# Nanobody designs against an LLM class flavin-dependent oxidoreductase

The target, an oxidoreductase from Actinomycetes: MTPGTVLDAVRAYREAFRPSEVLSEPYVLVSADVVVAADDETARRLASPYGRWVLSIRSGHGAIPFPSPDEAAAHRWTDQERELVADRVSTQFAGVPEAVAEKLGALRRATDADELLITTITHRHADRVRSYELLARAWEKQDW

The starting nanobody, numbered sequentially along its chain: EVQLVESGGGLVQAGGSLRLSCVASGISVRVAILAWYRQPPGNERDWVATIGPKETDYADSVKGRFTVSRDNAKNTLYLQMNSLEPEDTATYYCWDKFPFIWGQGTLVTVSS

Folding the sequences together gives this model.
Amino acid sequence: MTPGTVLDAVRAYREAFRPSEVLSEPYVLVSADVVVAADDETARRLASPYGRWVLSIRSGHGAIPFPSPDEAAAHRWTDQERELVADRVSTQFAGVPEAVAEKLGALRRATDADELLITTITHRHADRVRSYELLARAWEKQDW
Amino acid sequence: EVQLVESGGGLVQAGGSLRLSCVASGISVRVAILAWYRQPPGNERDWVATIGPKETDYADSVKGRFTVSRDNAKNTLYLQMNSLEPEDTATYYCWDKFPFIWGQGTLVTVSS
């Protein structure tokens, strides 16, 4: 889902919202797929299999294990395949901690979200853990 | 195989303009998510601009001065650089988000 599409969805939800006993005001949760690393090149490399992984899900044969960057790079992409995954790939954030935190802050401000749900997937578990650790430190330093 | 070949770099005076080209093969630029990065001498690569099927985005440092575009018929990505400053001196790289490919780079030198 692209940033503009997210904004449209949030707007529609808020316009249709009806208060109830459980929830008196709208509550907006926005998810973001991120990969954080100590340097940009590492982050982009760790994130690079995302399109291939999404392709496996949307091709109807079940999700493959998240590939290594080298395994993903071996796939020859058709235009049809690129179009099939472009929405997810274009909305993934990858980079150094400060840059990703800034983009997430911008997303929160643009959507006026109450909560951001951060998801990270990488080939190696250690890289996933490190990504969350780095993001958390940068997020804490942001002026929200 | 996907290949990206940059050209158009050179020496230019501050305030000047250059247009960089990135000719792609093995991929259609129409549906690709492509970017420009730059590496100043002795520094790491910095993101400059990204173009996808629906959106473009720019680093704050180049916003208003640089424009990324593409020509689907020539399968080429462009970076129009205006109002160049000495700090824009760098090797400029074209990059494909998947399958994660870099071009060879083209050097831009901006003299004061």
């Amino acid at each position: 889902m692209t940033p503009g599409t997210v904004l449209d969805a949030v707007r529609a939800y808020r316009e249709a919202f009806r208060p109830s006993e459980v929830l008196s005001e709208p509550y907006v949760l926005v998810s973001a797929d991120v990969v954080v690393a100590a340097d940009d090149e590492t982050a982009r490399r760790l994130a690079s299999p995302y399109g291939r992984w999404v392709l496996s899900i949307r091709s109807g044969h079940g999700a493959i294990p998240f590939p290594s960057p080298d395994e993903a790079a071996a796939h020859r992409w058709t235009d049809q395949e690129r179009e099939l995954v472009a929405d997810r790939v274009s909305t993934q954030f990858a980079g150094v901690p400060e840059a990703v935190a800034e983009k997430l802050g911008a997303l929160r401000r643009a959507t006026d979200a109450d909560e951001l749900l951060i998801t990270t997937i990488t080939h190696r578990h250690a890289d996933r853990v490190r990504s969350y650790e780095l993001l958390a430190r940068a997020w804490e330093k942001q002026d929200w | 195989e996907v290949q990206l070949v940059e050209s158009g770099g050179g020496l230019v005076q501050a305030g000047g303009s250059l247009r960089l080209s990135c000719v792609a093969s093995g991929i259609s630029v129409r549906v690709a998510i492509l970017a420009w990065y730059r590496q100043p001498p002795g520094n790491e690569r910095d993101w400059v601009a990204t173009i996808g099927p629906k959106e473009t985005d720019y680093a704050d440092s180049v916003k208003g001065r640089f424009t990324v575009s593409r020509d689907n018929a020539k399968n080429t990505l462009y970076l129009q650089m205006n109002s160049l400053e000495p700090e824009d001196t760098a090797t400029y790289y074209c990059w494909d988000k998947f399958p994660f490919i870099w071009g060879q780079g083209t050097l831009v030198t901006v003299s004061s």

Every structure and binding outcome here comes from computation rather than experiment.

## S28K/P53G/F98L

How does S28K/P53G/F98L affect the predicted favourability of binding? It goes up, and this design becomes the current lead.

In CDR1, Ser28 only grazes the target's Asp79, whereas Lys28 lies against it and forms a salt bridge. In CDR2, Gly53 gives up proline's faint contact with target Ala86. In CDR3, Leu98 covers the same target patch as phenylalanine (Trp77, Arg82, Val85 and Val89), but without the backbone hydrogen bond to Arg82. The new charge pair is a plausible benefit, though this comparison cannot separate the swaps.

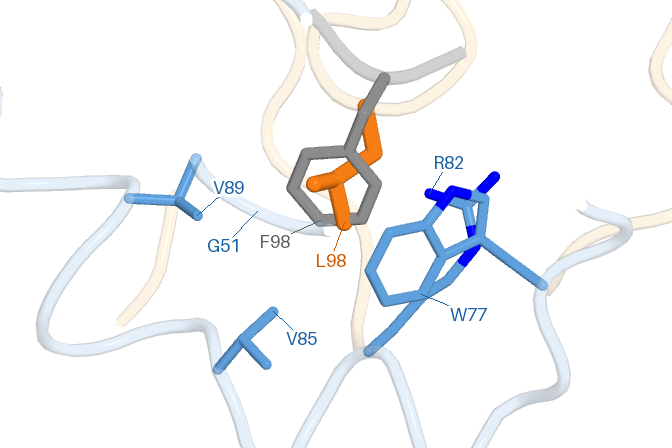
F98L near target Trp77, Arg82, Val85 and Val89, with the old side chain gray, the new one orange and target residues blue. In every panel, a dashed line is a polar contact in that particular model; the text goes by what most predictions agree on, which may be fewer bonds.

## L98F

Does L98F reduce predicted affinity? Yes, sharply, so Leu98 stays.

Leucine's fit against target Trp77, Arg82, Val85 and Val89 gives way to a model with no reliable placement of the binder. Phenylalanine does sit here in the starting design, so its effect seems to depend on the binder's residues at 28 or 53.

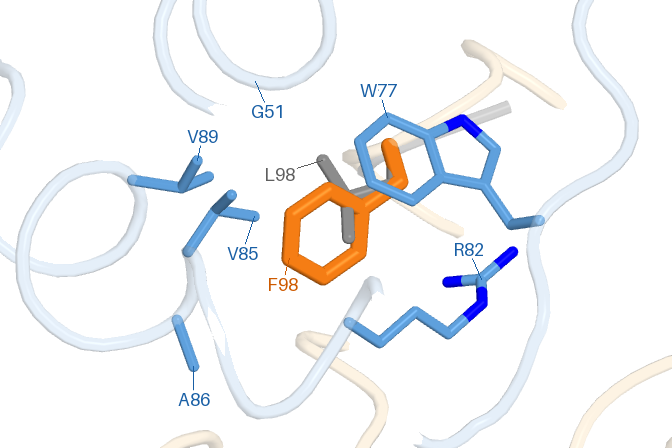
L98F with target Trp77, Arg82, Val85 and Val89.

## L98Y

Is L98Y predicted to bind more tightly or more loosely than the current lead? Far more loosely, and it is dropped.

Again the binding arrangement is too uncertain to read contacts from. With Lys28 and Gly53 present, this largely hydrophobic patch may suit a flexible aliphatic side chain better than a rigid ring.

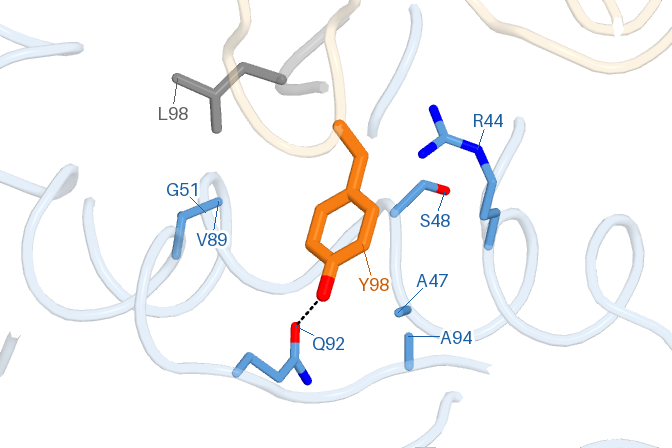
L98Y with target Arg44, Ser48, Val89 and Gln92.

## V31T

Should V31T bind less or more avidly, according to the model? Much less avidly, so Val31 remains.

This CDR1 valine rests against the target's Asp79, Arg82 and Glu83, while threonine reaches only Glu83. The binder's Leu98 loses its packing on Arg82 and Val85, despite gaining a backbone hydrogen bond, and its Trp95 leaves target Arg44. Threonine is about valine's size, which suggests that nonpolar character matters here, probably for covering the carbon portions of those charged side chains.

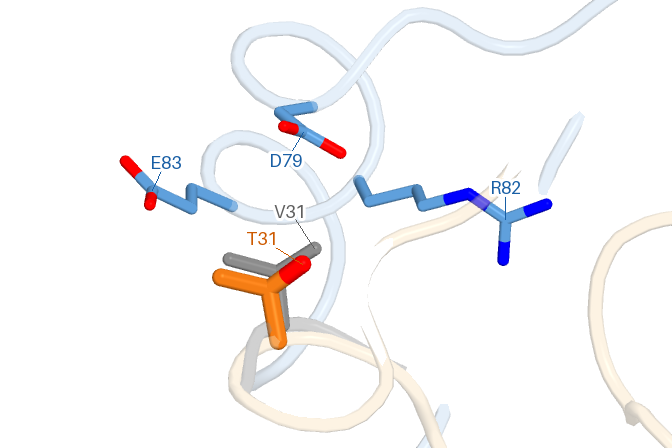
V31T with target Asp79, Arg82 and Glu83.

## D96L

Is D96L a stronger binder in the prediction? No, it binds about as well, and the current lead stands.

Asp96 in CDR3 forms a salt bridge with target Arg82, which leucine hardly reaches. The binder's Lys28 also loses its bridge, and Val31 and Leu98 stop packing on Arg82. New backbone hydrogen bonds from Lys28 to Asp79 and from Leu98 to Arg82 may compensate.

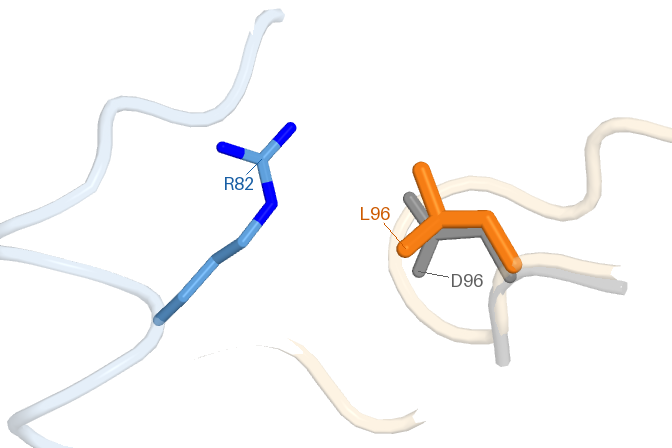
D96L with target Arg82.

## R30D

What does R30D do to the computed favourability of binding? It goes down, so Arg30 is kept.

The CDR1 arginine pairs with target Glu83, but aspartate holds no lasting contact. The binder's Trp95 also comes away from target Arg44. A negative charge is probably unwelcome near the target's acidic Asp79 and Glu83.

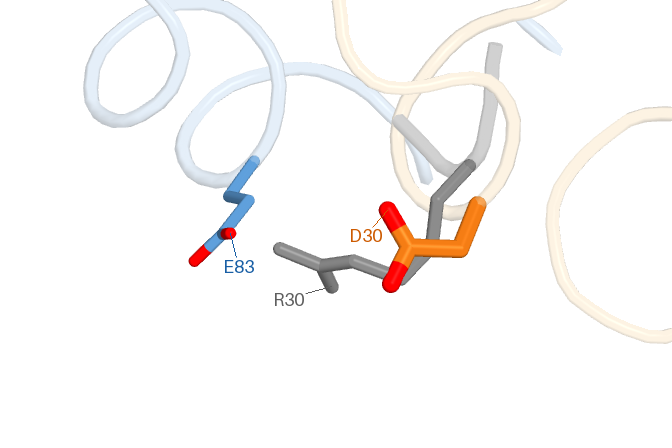
R30D with target Glu83.

## D57Y/L98M/F100I

Does D57Y/L98M/F100I lower the expected affinity? No, it stays about level, and the swaps are not carried forward.

In CDR2, position 57 trades a salt bridge with target Lys103 for tyrosine packing on target Met1. Met98 retains Trp77, Val85 and Val89, and meets Arg82 through a backbone hydrogen bond instead of packing. In CDR3, Ile100 keeps phenylalanine's contacts with target Arg44 and Ser48 but loses Arg45. The binder's Asp96 bridge and Ile33's contact with Val89 also disappear. The combination is tolerated, though individual gains and losses could be cancelling.

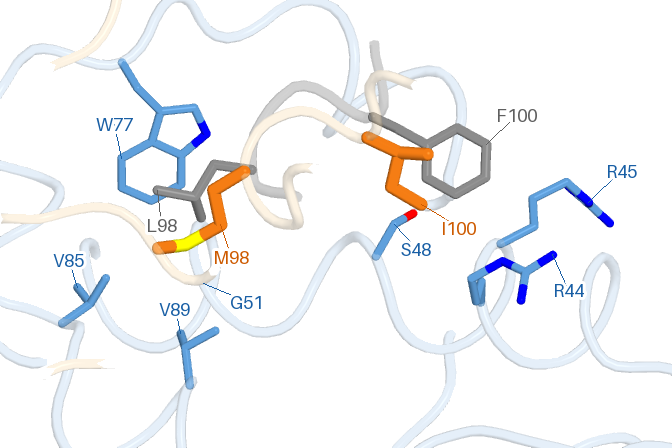
L98M/F100I with target Arg44, Ser48, Trp77, Val85 and Val89.

## I33V

Does the model have I33V binding more tightly or more loosely? More tightly, making it the current lead.

Ile33 in CDR1 touches target Val89 and Ser90, and the smaller valine adds Ala86. The binder's Lys97 gains a hydrogen bond to the backbone of target Gln92, while Leu98 gains a backbone hydrogen bond to Arg82 and loses contact with Val85. Removing a methyl group may let the loops settle closer to this helix.

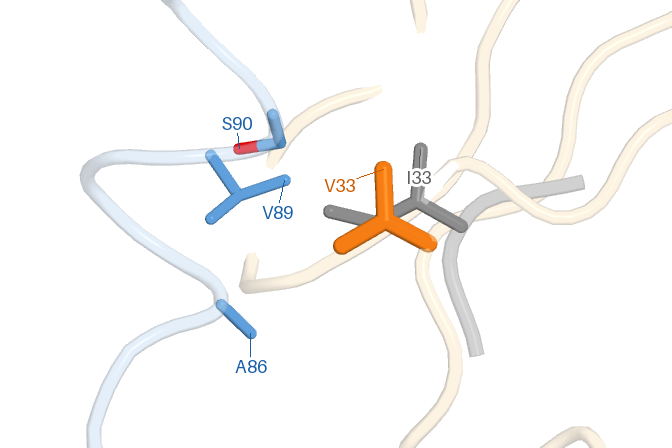
I33V with target Ala86, Val89 and Ser90.

## G52D/E55R/L98F

Is G52D/E55R/L98F expected to bind less or more avidly? Far less avidly, and it is set aside.

In the current lead's CDR2, Gly52 makes a backbone hydrogen bond to target Ser90 and Glu55 brushes target Thr5. Leu98 sits against Trp77 and Val89. After the swaps, no dependable binding arrangement emerges. Phe98 is a suspect, given its earlier result alone, but the CDR2 changes may contribute.

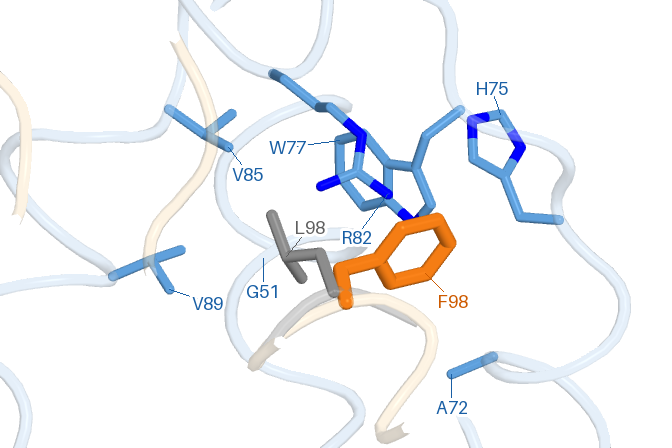
L98F, with the variant overlaid on the earlier design's pose, near target Trp77, Arg82, Val85 and Val89.

## W95Y

Is W95Y predicted to be a stronger binder? Yes, stronger, and it becomes the current lead.

Both rings at this CDR3 position lie against target Arg44, a natural partner for an aromatic face. The only other change is that the binder's Phe100 loses contact with Arg44. The smaller ring may fit more comfortably, but the contacts do not explain the gain.

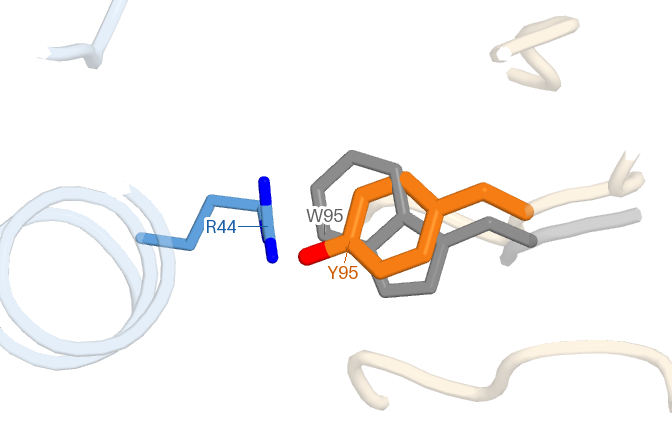
W95Y with target Arg44.

## R30Y

How does the modelled favourability of binding respond to R30Y? It is essentially unaffected, so Arg30 stays.

Tyrosine replaces the salt bridge to target Glu83 with a glancing contact, while the binder's Glu55 gains a hydrogen bond to the backbone of target Gly4. The bridge thus appears dispensable, and the earlier cost of aspartate may owe more to its negative charge.

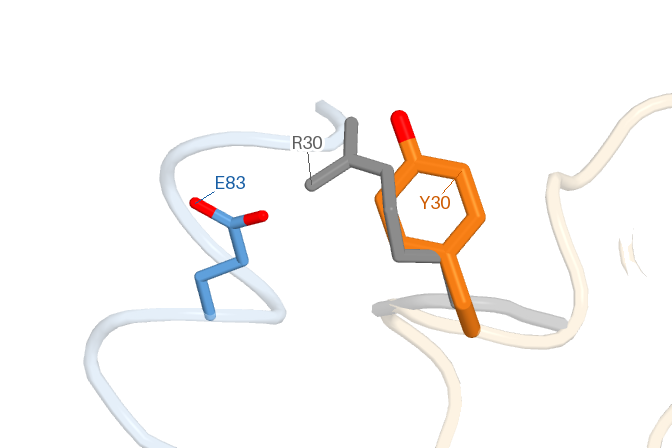
R30Y with target Glu83.

## R30K/L98W/F100Y

Does R30K/L98W/F100Y reduce computed affinity? Yes, greatly, and none of these swaps is kept.

Lys30 is positive but does not maintain arginine's bridge to target Glu83. Trp98 contacts the same target residues as leucine and adds a backbone hydrogen bond to Arg82. Position 100 shifts from target Ser48 to Arg44. The contacts hardly account for so large a loss. Another ring at 98 fits the earlier pattern, but its effect is not isolated.

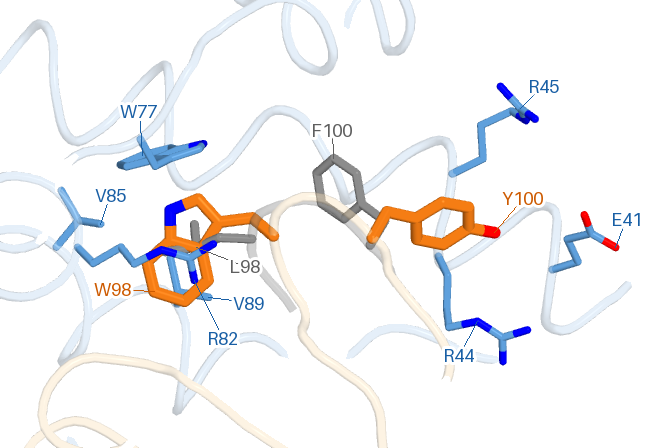
L98W/F100Y with target Arg44, Trp77, Arg82, Val85 and Val89.

## G52L

Is the predicted binding of G52L tighter or looser than the current lead's? Looser, so Gly52 remains.

Glycine only skims target Ser90 in the current lead, while leucine packs against both Ser90 and Ala86. Extra contact does not help here. CDR2 may need glycine's small size or backbone freedom to approach this helix.

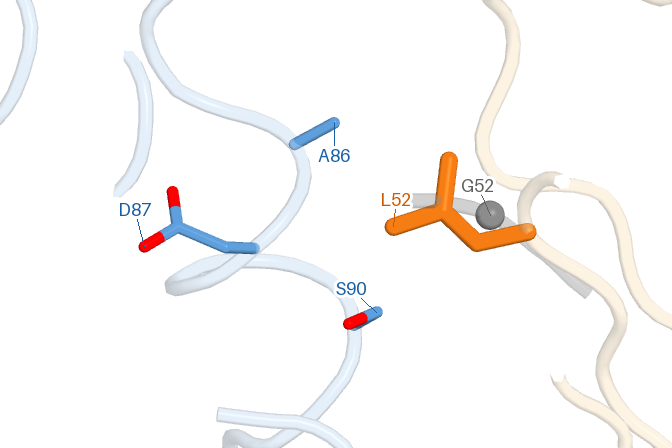
G52L with target Ala86, Asp87 and Ser90.

## D57S

Is D57S modelled as binding less or more avidly? About equally avidly, and the current lead is unchanged.

Serine gives up aspartate's salt bridge to target Lys103 and finds no steady replacement. The pair seems to contribute little, as is common for salt bridges exposed to water.

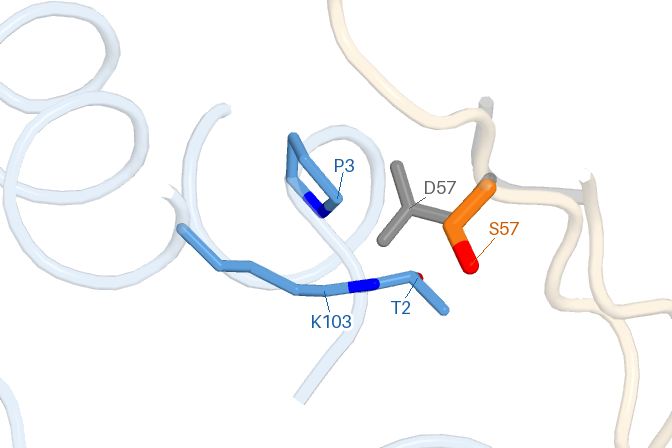
D57S with target Thr2, Pro3 and Lys103.

## G53W

Is G53W expected to be a stronger binder? No, weaker, so Gly53 is retained.

Tryptophan presses against target Ala86 and Asp87, which glycine scarcely meets, and the binder's Glu55 gains a hydrogen bond to the backbone of target Gly4. As at position 52, added bulk may crowd the interface or restrict the loop, outweighing the new contacts.

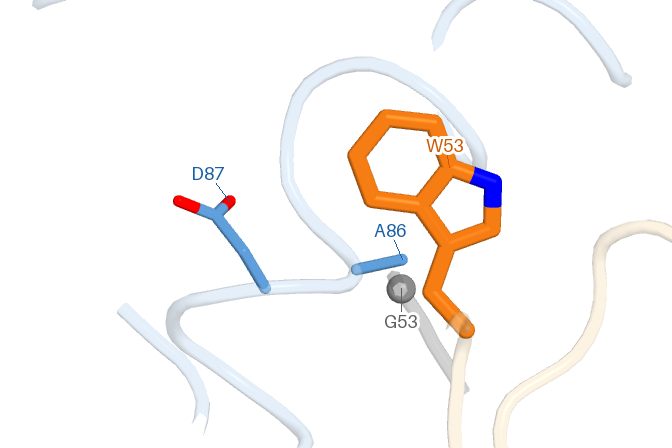
G53W with target Ala86 and Asp87.

## V31R

How does V31R change the predicted favourability of binding? It goes down, and Val31 stays.

Arginine keeps contact with target Asp79 and Glu83 and forms a salt bridge with Glu83, but the binder's Arg30 loses its own bridge to that residue. A new hydrogen bond from binder Glu55 to the backbone of target Thr5 does not make up the loss. Like threonine, arginine gives up valine's packing on Arg82, suggesting that this contact matters.

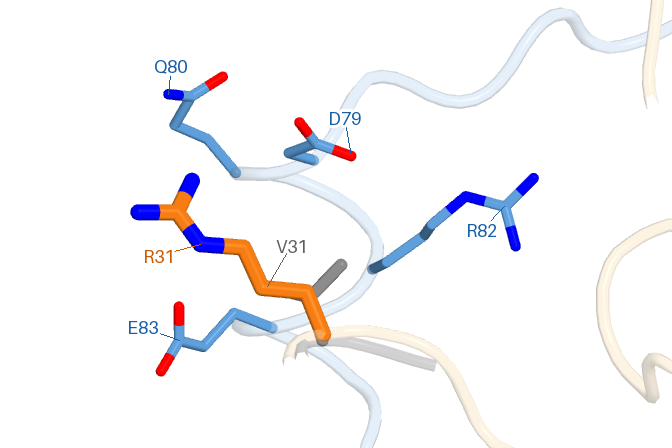
V31R with target Asp79, Arg82 and Glu83.

## S28K/I33V/P53G/W95Y/F98L

The best design overall carries these swaps. Its predicted binding is far better than the starting design's, with moderate confidence in the modelled interface.

Its sequence: EVQLVESGGGLVQAGGSLRLSCVASGIKVRVAVLAWYRQPPGNERDWVATIGGKETDYADSVKGRFTVSRDNAKNTLYLQMNSLEPEDTATYYCYDKLPFIWGQGTLVTVSS

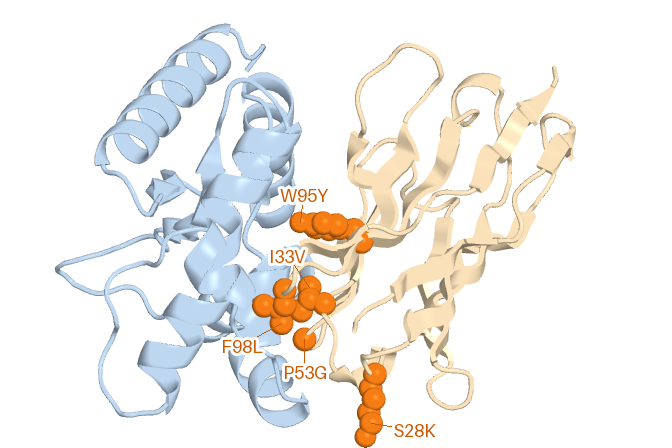
The final complex, with the target pale blue, the binder pale orange and side chains that differ from the start as orange spheres.

## What this target wants from a binder

The predictions favor compact nonpolar side chains along the target's surface from Trp77 to Ser90. Binder Val31 covers Asp79, Arg82 and Glu83, Val33 meets Ala86, Val89 and Ser90, and Leu98 fills the patch beside Trp77. Methionine at 98 is tolerated in one combination. Against target Arg44, they prefer tyrosine to tryptophan at binder position 95, and near Ala86 they favor glycine at 52 and 53.

Binder Lys28 complements target Asp79, though its benefit is never isolated, and Lys97 hydrogen-bonds to the backbone of target Val89 and Gln92. The salt bridges from binder Arg30, Asp57 and Asp96 can each be replaced with little predicted change.

The predictions argue against aromatic rings at binder position 98 once Lys28 and Gly53 are present, aspartate at 30, threonine or arginine at 31, and bulky side chains at 52 or 53, even when they add contacts.